# Mutations in a minibinder against N-(5'-phosphoribosyl)anthranilate isomerase

The starting design is an 82-residue minibinder that lies against its target through an edge strand, a helix and nearby loops. The target is N-(5'-phosphoribosyl)anthranilate isomerase from Rhodobacterales, possibly a single domain of it. All structures and binding outcomes here are computed, not measured.

Target sequence: MAQTFDCPAVRNGGLFRTSLKDVETAVGMARFKAELRRRKYRALENNGHIIVFCNTLPVEILSSGPGKGSPPASGD

Starting design: SPYPYTHVFEPDENGELRVVSERAPANPDERLRYEIEFETAKGDLYRQRIEASYRAVFESARQLIAAGLLRVTARARPLGAQ

Modelled complex:
Amino acid sequence: MAQTFDCPAVRNGGLFRTSLKDVETAVGMARFKAELRRRKYRALENNGHIIVFCNTLPVEILSSGPGKGSPPASGD
Amino acid sequence: SPYPYTHVFEPDENGELRVVSERAPANPDERLRYEIEFETAKGDLYRQRIEASYRAVFESARQLIAAGLLRVTARARPLGAQ
């Protein structure tokens, strides 16, 4: 696990890009998710790619699912 | 506009980052208050608010586009602005 997150992007608080395949080959998804939780990193998956935000900042979800409420309109 | 700096990034035909339009800061290392929005292939929208330089935001956008996102938009203002 430390090998996965031992790179300049992680040390600098940037983005780390990998894939589902690479995660499964290296450590398995369960251990990968546990490390993200331990570090309090957010992550997203898109078409088999994984982006890890190597910081503790929130990533807000703006899209609304079917039938979900929307925030009030803003003129700004 | 409270956002003097703006950027729109999208993939080109090879999936590499292309700058569609931008008003970039003269000093790429100046730390700014950024809002970054990004759109996944399925049309989901996300936002991150971060204090970062243009250089750091550009590299982040490069990684997002390489992961197949359809668009990354960013806008920034100086740290002391409202």
């Amino acid at each position: 696990m430390a090998q996965t997150f031992d790179c300049p992007a992680v040390r600098n608080g940037g983005l780390f890009r990998t894939s589902l395949k690479d995660v499964e080959t290296a450590v398995g998804m369960a251990r990968f998710k546990a490390e993200l939780r331990r570090r309090k990193y957010r992550a997203l998956e898109n078409n088999g790619h994984i982006i890890v935000f190597c910081n503790t900042l929130p990533v807000e979800i703006l899209s609304s699912g079917p039938g979900k409420g929307s925030p009030p309109a803003s003129g700004d | 506009s409270p956002y003097p700096y703006t950027h729109v990034f999208e993939p080109d035909e090879n999936g590499e980052l292309r700058v569609v339009s931008e008003r970039a800061p003269a000093n790429p290392d100046e730390r700014l208050r950024y809002e970054i929005e990004f759109e996944t292939a399925k049309g989901d929208l996300y936002r991150q608010r971060i204090e970062a330089s243009y250089r750091a935001v550009f590299e982040s956008a490069r990684q997002l586009i390489a992961a197949g996102l359809l668009r990354v938009t960013a806008r920034a203002r100086p740290l002391g602005a409202q």

The binder's fourth strand pairs with a target strand, with Leu45 and Arg47 making backbone hydrogen bonds along target Glu60, Leu62 and Ser63. Binder Arg47 and Arg49 form salt bridges with target Glu60, while binder Phe38 and Tyr46 rest on hydrophobic side chains. The binder's helix covers target Leu15, Arg17 and Ile51, and its loops meet target Asn46.

Every mutation is in the binder. Each variant is made from, and compared with, the best design so far, called the template.

## 1. Phe38Leu

Phe38Leu underperforms the starting design in silico. On the binder's third strand, the phenylalanine ring reaches target Leu44 and Phe53, whereas leucine keeps only Phe53. The smaller side chain probably fills this hydrophobic patch less completely, and Phe38 is kept.

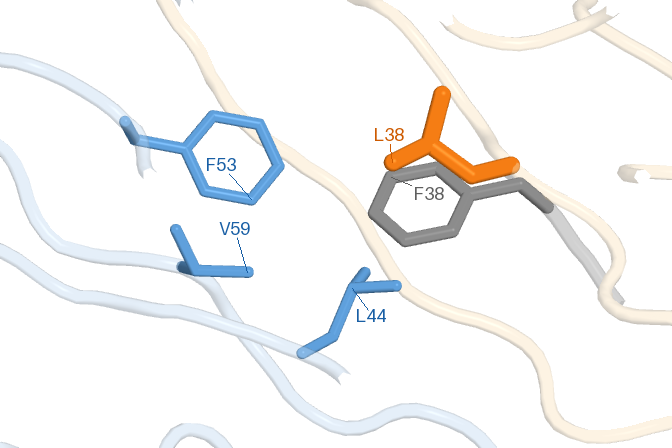
Phe38Leu beside target Leu44, Phe53 and Val59, with the old side chain gray, the new one orange and target residues blue. The close-ups each come from a single predicted structure, whose polar contacts are dashed; the text counts only contacts that most of the models share.

## 2. Ala67Pro

With Ala67Pro, predicted binding is far weaker, and the mutation is dropped. Near the end of the helix, alanine nestles against target Arg17, His49 and Ile51, and its backbone hydrogen-bonds to target Asn46. The variant cannot be placed reliably on the target. Proline's ring may crowd this spot and distort the helix.

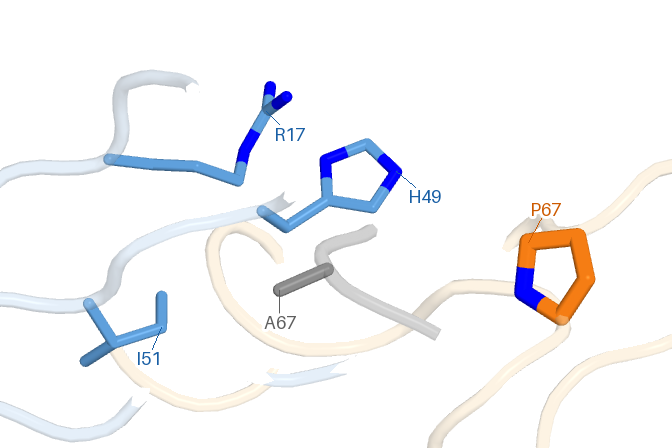
Ala67Pro, laid onto the template's pose, with target Arg17, His49 and Ile51.

## 3. Leu45Arg and Ala56Gln

Together, Leu45Arg and Ala56Gln outperform the starting design in silico, and this variant becomes the template. Arginine preserves leucine's backbone pairing with target Leu62 and Ser63 and still leans on Leu62. In the helix, Gln56 grazes target Asn12, where alanine had no lasting contact. Binder Gln48 also gains a hydrogen bond to target Asn55. These modest changes do not reveal which mutation is responsible.

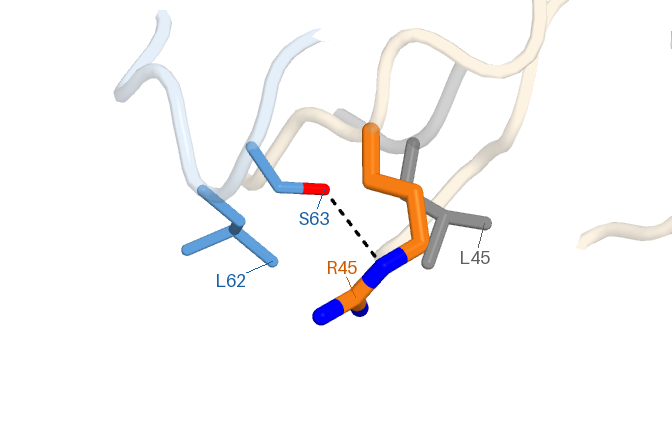
Leu45Arg next to target Leu62 and Ser63.

## 4. Arg45Thr and Leu69Gln

The variant carrying Arg45Thr and Leu69Gln is inferior by the score and is set aside. Threonine retains the strand contacts and adds a hydrogen bond to target Ser63. In the loop after the helix, Leu69 lay against target Asn46, but glutamine only brushes target Leu44. Lost loop packing could outweigh the new bond, although either mutation may be the cause.

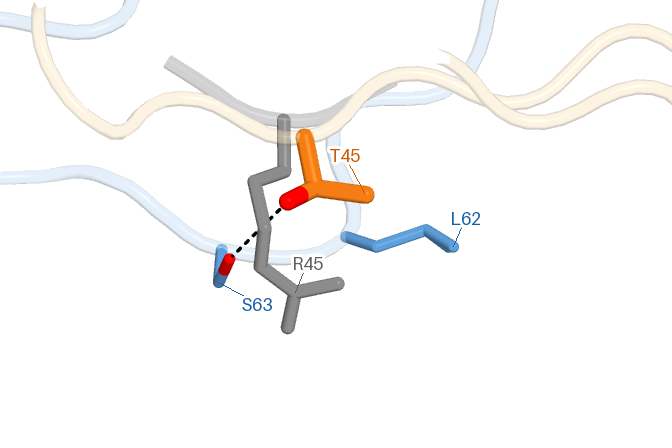
Arg45Thr with target Leu62 and Ser63.

## 5. Arg47Glu

Predicted affinity falls with Arg47Glu. The backbone still pairs with target Glu60, but the side chain's salt bridge and packing with that residue disappear, as does the bridge from binder Arg49. Like charges now face each other, which plausibly explains the drop. Arg47 stays.

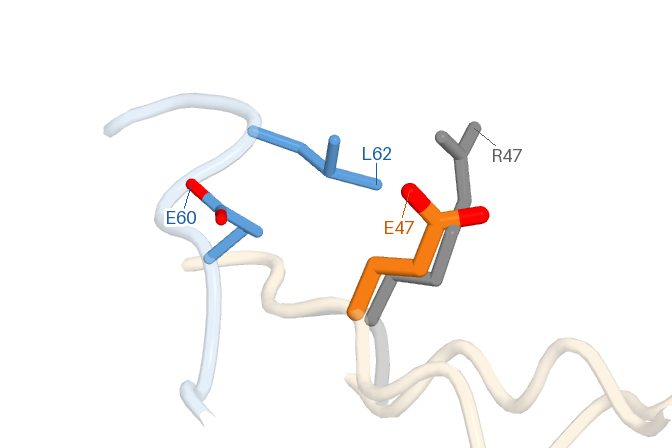
Arg47Glu alongside target Glu60 and Leu62.

## 6. Ala67Leu

The Ala67Leu variant is expected to be a much weaker binder and is discarded. No dependable bound arrangement emerges. Since leucine normally suits helices, this result and that for proline suggest that the space among target Arg17, His49 and Ile51 admits only a small side chain.

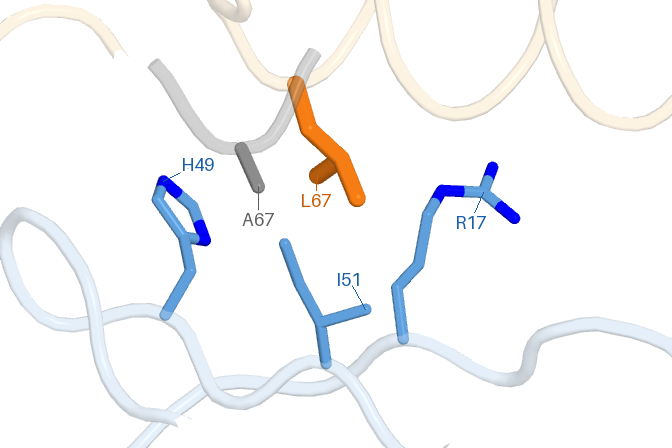
Ala67Leu with target Arg17, His49 and Ile51.

## 7. Arg45Glu

Arg45Glu gives weaker predicted binding, so the template keeps arginine. Glutamate holds the backbone pairing with target Leu62 but loses both the packing on that side chain and the pairing with target Ser63. Its shorter, acidic side chain may cover Leu62 poorly and let this end of the strand loosen.

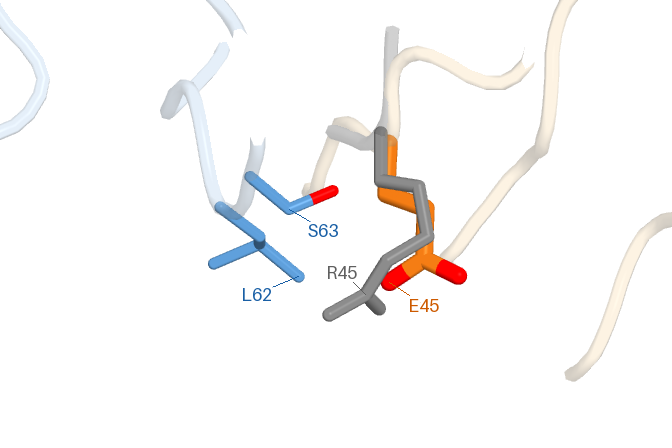
Arg45Glu beside target Leu62 and Ser63.

## 8. Arg47Met

Arg47Met underperforms in silico and is not retained. Methionine keeps the backbone pairing and the contact with target Leu62, but cannot form a salt bridge with target Glu60. Binder Gln48 also loses its bond to target Asn55. Because methionine is neutral, the result suggests that arginine's attraction to Glu60 matters, beyond simply avoiding repulsion.

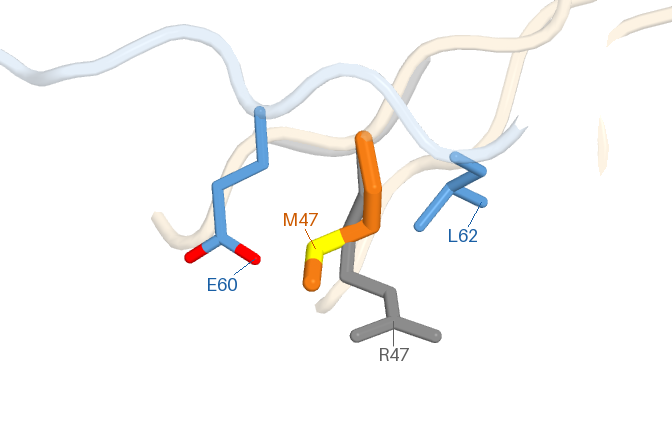
Arg47Met near target Glu60 and Leu62.

## 9. Gly43Ser

Predicted affinity falls sharply with Gly43Ser, which is dropped. At the start of the pairing strand, glycine lightly touches target Ser63, Ser64 and Gly65, while the serine variant has no trustworthy placement. Such faint contacts hardly explain the result. The position may need glycine's unusual backbone angles or its lack of a side chain.

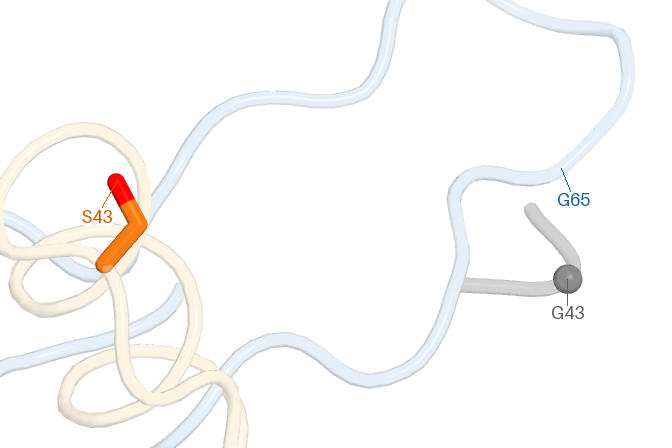
Gly43Ser, laid onto the template's pose, near target Gly65.

## 10. Thr40Arg and Ala41His

Combining Thr40Arg with Ala41His yields a design far inferior by the score, and neither is kept. Thr40, on the third strand, skims target Leu44 and Asn46, and the backbone of Ala41 in the following loop hydrogen-bonds to Asn46. The variant's binding position is uncertain. Either bulky replacement could crowd this close approach.

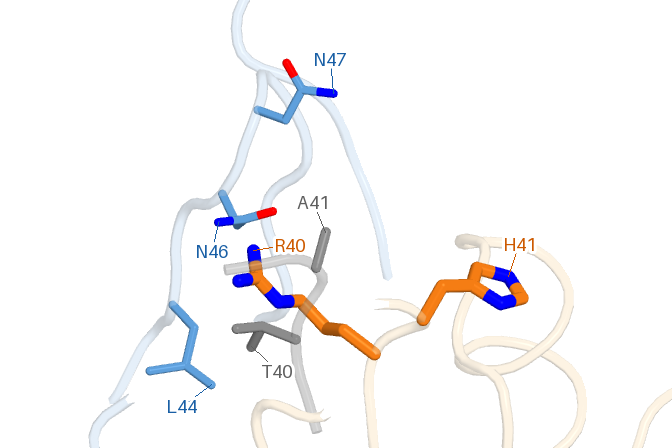
Thr40Arg and Ala41His with target Leu44, Asn46 and Asn47.

## 11. Gln63Asp and Leu69Glu

With Gln63Asp and Leu69Glu, predicted binding is much weaker, and the template stands. Helix residue Gln63 hydrogen-bonds to target Arg17, but the shorter aspartate does so only through its backbone, with no salt bridge. Glu69 trades leucine's packing on target Asn46 for glancing contact with Asn46 and Asn47. Binder Ser60, Ala66 and Ala67 also lose contacts, suggesting that one or both mutations unseat the helix.

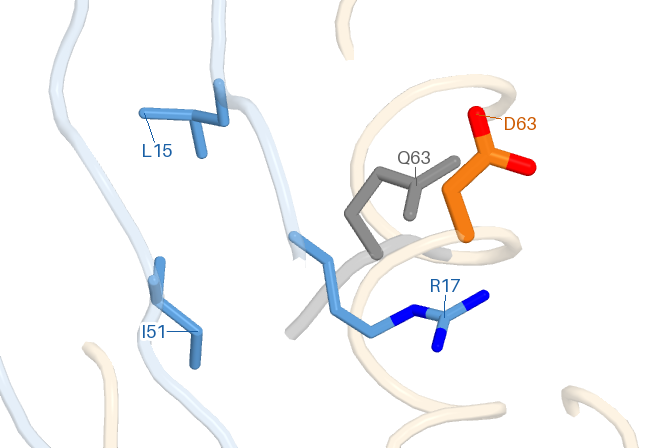
Gln63Asp among target Leu15, Arg17 and Ile51.

## 12. Ala41Ser

Ala41Ser is superior by the score and joins the template. The loop keeps its backbone hydrogen bond to target Asn46, and the new hydroxyl adds hydrogen bonds to target Asn46 and Asn47. Serine appears small enough to fit while offering these amide side chains a polar partner.

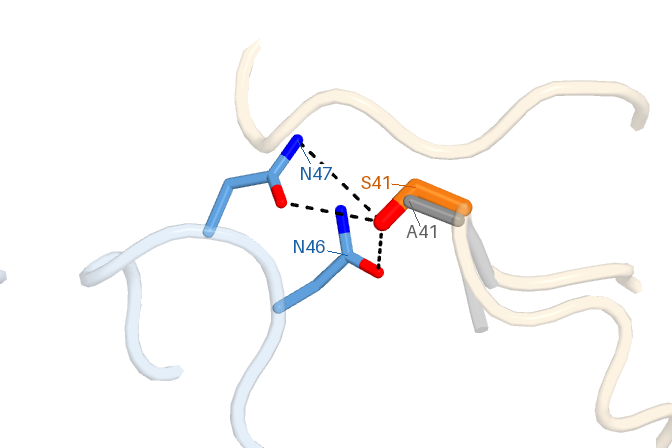
Ala41Ser next to target Asn46 and Asn47.

## 13. Arg47Glu and Ser60Ile

Pairing Arg47Glu with Ser60Ile leaves predicted affinity about level, so neither is adopted. Binder positions 47 and 49 again lose their salt bridges to target Glu60. On the helix, isoleucine extends serine's contact with target Leu15 to Gly13, and binder Glu59 now meets target Asn12 and Gly13. This added packing may offset the lost bridges, though Ser60Ile is not tested alone.

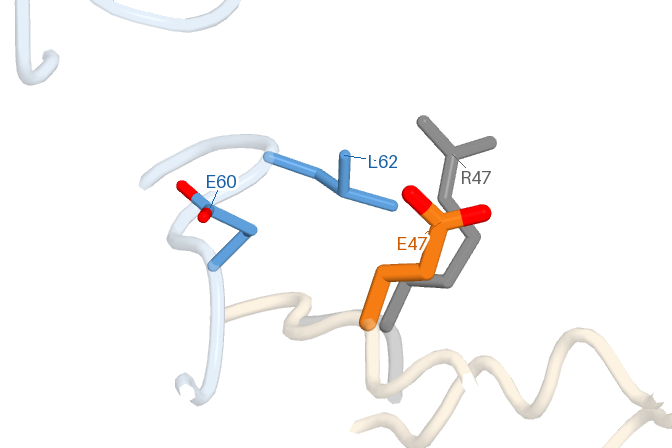
Arg47Glu with target Glu60 and Leu62.

## 14. Glu37Met and Arg47His

The design with Glu37Met and Arg47His is expected to be a weaker binder and is not carried forward. On the third strand, methionine rests on target Leu62 just as glutamate did. Histidine, shorter than arginine and mostly neutral, keeps the backbone pairing but loses the salt bridge to target Glu60. That loss fits the earlier results at position 47, although Met37 may contribute.

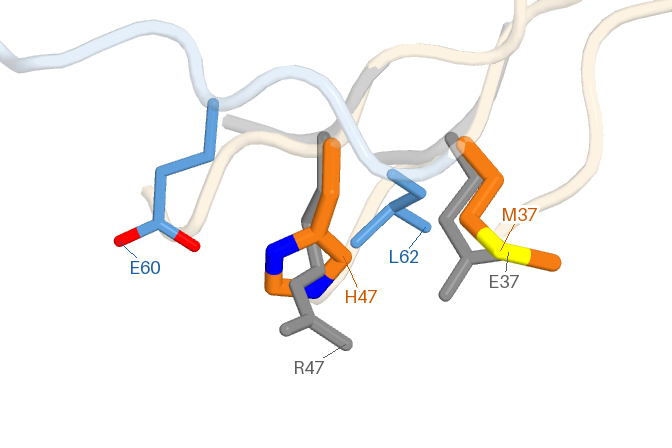
Arg47His and Glu37Met beside target Glu60 and Leu62.

## 15. Gln48Glu and Ala66Glu

Gln48Glu together with Ala66Glu underperforms in silico, leaving the template unchanged. On the pairing strand, Glu48 gives up glutamine's hydrogen bond to target Asn55 and lies against target Phe53. On the helix, Glu66 replaces alanine's packing on target Arg17 with a salt bridge. Placing a charge against an aromatic ring may cost more than the bridge returns, but the effects are not separated.

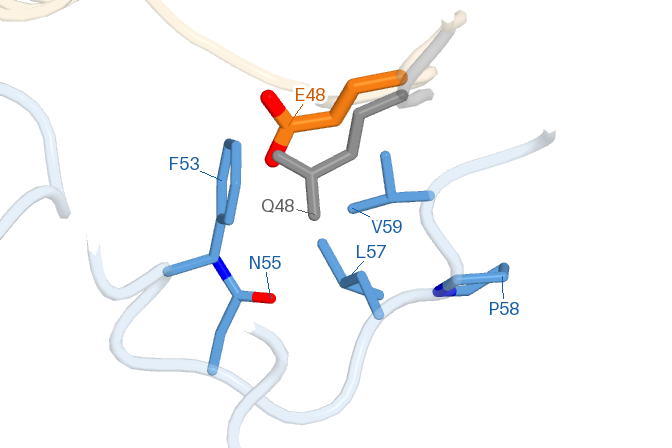
Gln48Glu with target Phe53, Asn55, Leu57, Pro58 and Val59.

## 16. Leu64Asn

Leu64Asn is far inferior by the score and is abandoned. Leucine projects from the helix onto target Leu15 and Ile51, whereas the asparagine variant finds no convincing place on the target. A polar amide is probably a poor match for this hydrophobic surface, and asparagine may also destabilize the helix.

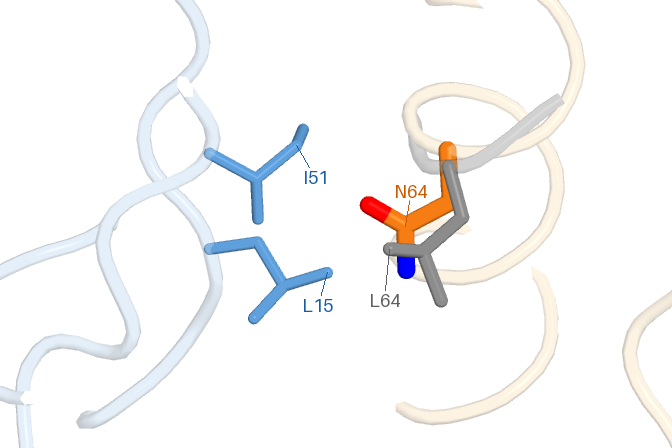
Leu64Asn, laid onto the template's pose, with target Leu15 and Ile51.

## 17. Glu51Pro

Predicted binding is essentially unchanged by Glu51Pro, and the template keeps glutamate. Farther along the pairing strand, Glu51 has no persistent target contact, and proline only grazes target Leu57. Binder Gln48 gains a hydrogen bond to the Leu57 backbone without evident benefit. Position 51 seems peripheral to the interface.

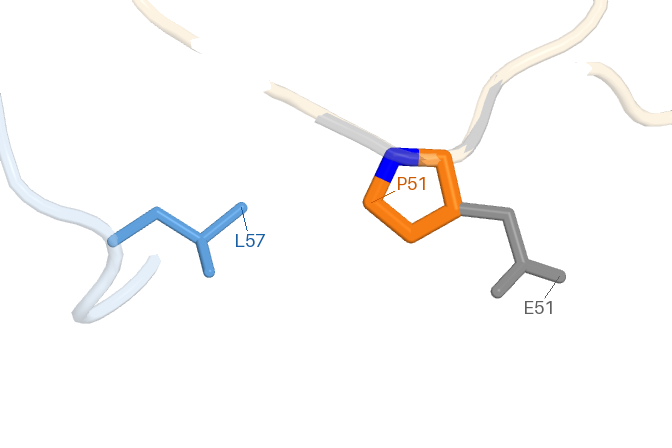
Glu51Pro near target Leu57.

## 18. Ile50Val and Ser60Ala

The variant with Ile50Val and Ser60Ala performs on a par with the template in silico and is not taken up. Strand residue 50 still rests on target Leu57, and helix residue 60 on target Leu15. Both sites apparently tolerate a slightly smaller side chain.

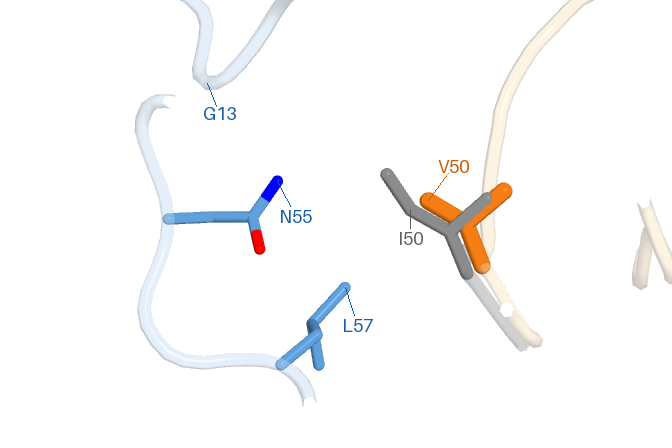
Ile50Val with target Gly13, Asn55 and Leu57.

## 19. Gln48His

Predicted affinity rises with Gln48His, and this variant becomes the template. Histidine retains glutamine's hydrogen bond to target Asn55, adds one to the backbone of target Pro58, and packs against target Phe53, Leu57 and Val59. Its flat, polar ring seems well matched to a site that mixes hydrophobic walls with hydrogen-bonding groups.

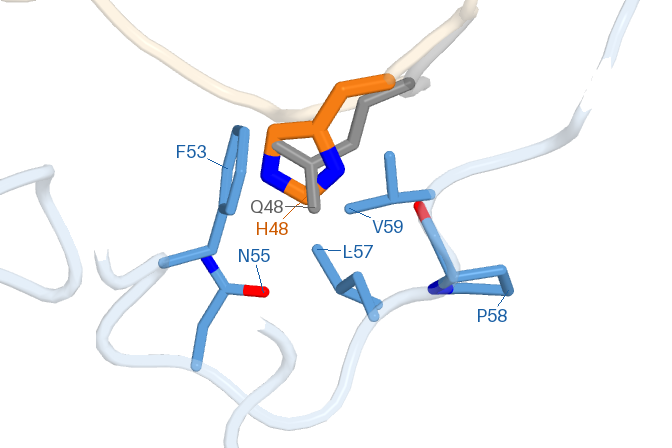
Gln48His among target Phe53, Asn55, Leu57, Pro58 and Val59.

## What the target favors

The best design overall is variant 19, which carries Ala41Ser, Leu45Arg, Gln48His and Ala56Gln. Its predicted binding is far stronger than that of the starting design, and its interface is modelled with confidence.

Final design: SPYPYTHVFEPDENGELRVVSERAPANPDERLRYEIEFETSKGDRYRHRIEASYRQVFESARQLIAAGLLRVTARARPLGAQ

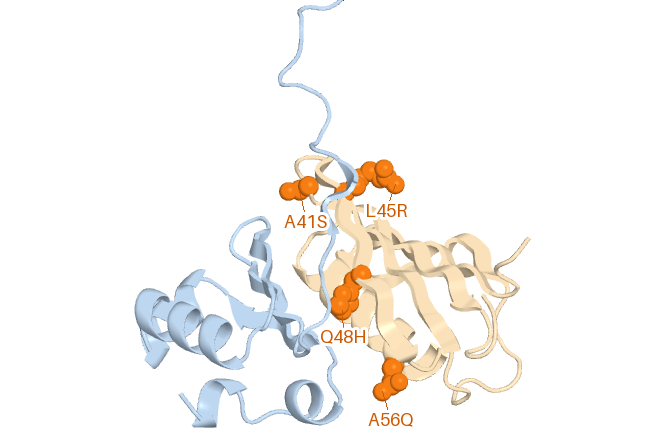
The final complex, with the target pale blue, the binder pale orange and side chains that differ from the start as orange spheres.

The predictions favor a binder strand paired along target Glu60 to Ser63. On that strand, they favor a residue 45 that covers target Leu62, as arginine does, an Arg47 that bridges to target Glu60, and a His48 that both packs and hydrogen-bonds near target Phe53 and Asn55. Binder Tyr46 and Arg49 add hydrophobic contact and a salt bridge, though neither is varied.

Elsewhere, the predictions favor hydrophobic bulk at binder Phe38, against target Leu44 and Phe53, and at binder Leu64, against target Leu15 and Ile51. Close approaches call for small binder residues: glycine at 43, alanine at 67, and serine at 41, facing target Asn46 and Asn47. Binder positions 50, 51 and 60 appear more forgiving.

The computed results argue against enlarging binder residue 43 or 67, shrinking 38, making 64 polar, or placing an acid at 45 or 47. Bulk at 40 and 41, acids at 48 and 63, and polar replacements for Leu69 also look unfavorable, but that evidence comes only from paired mutations.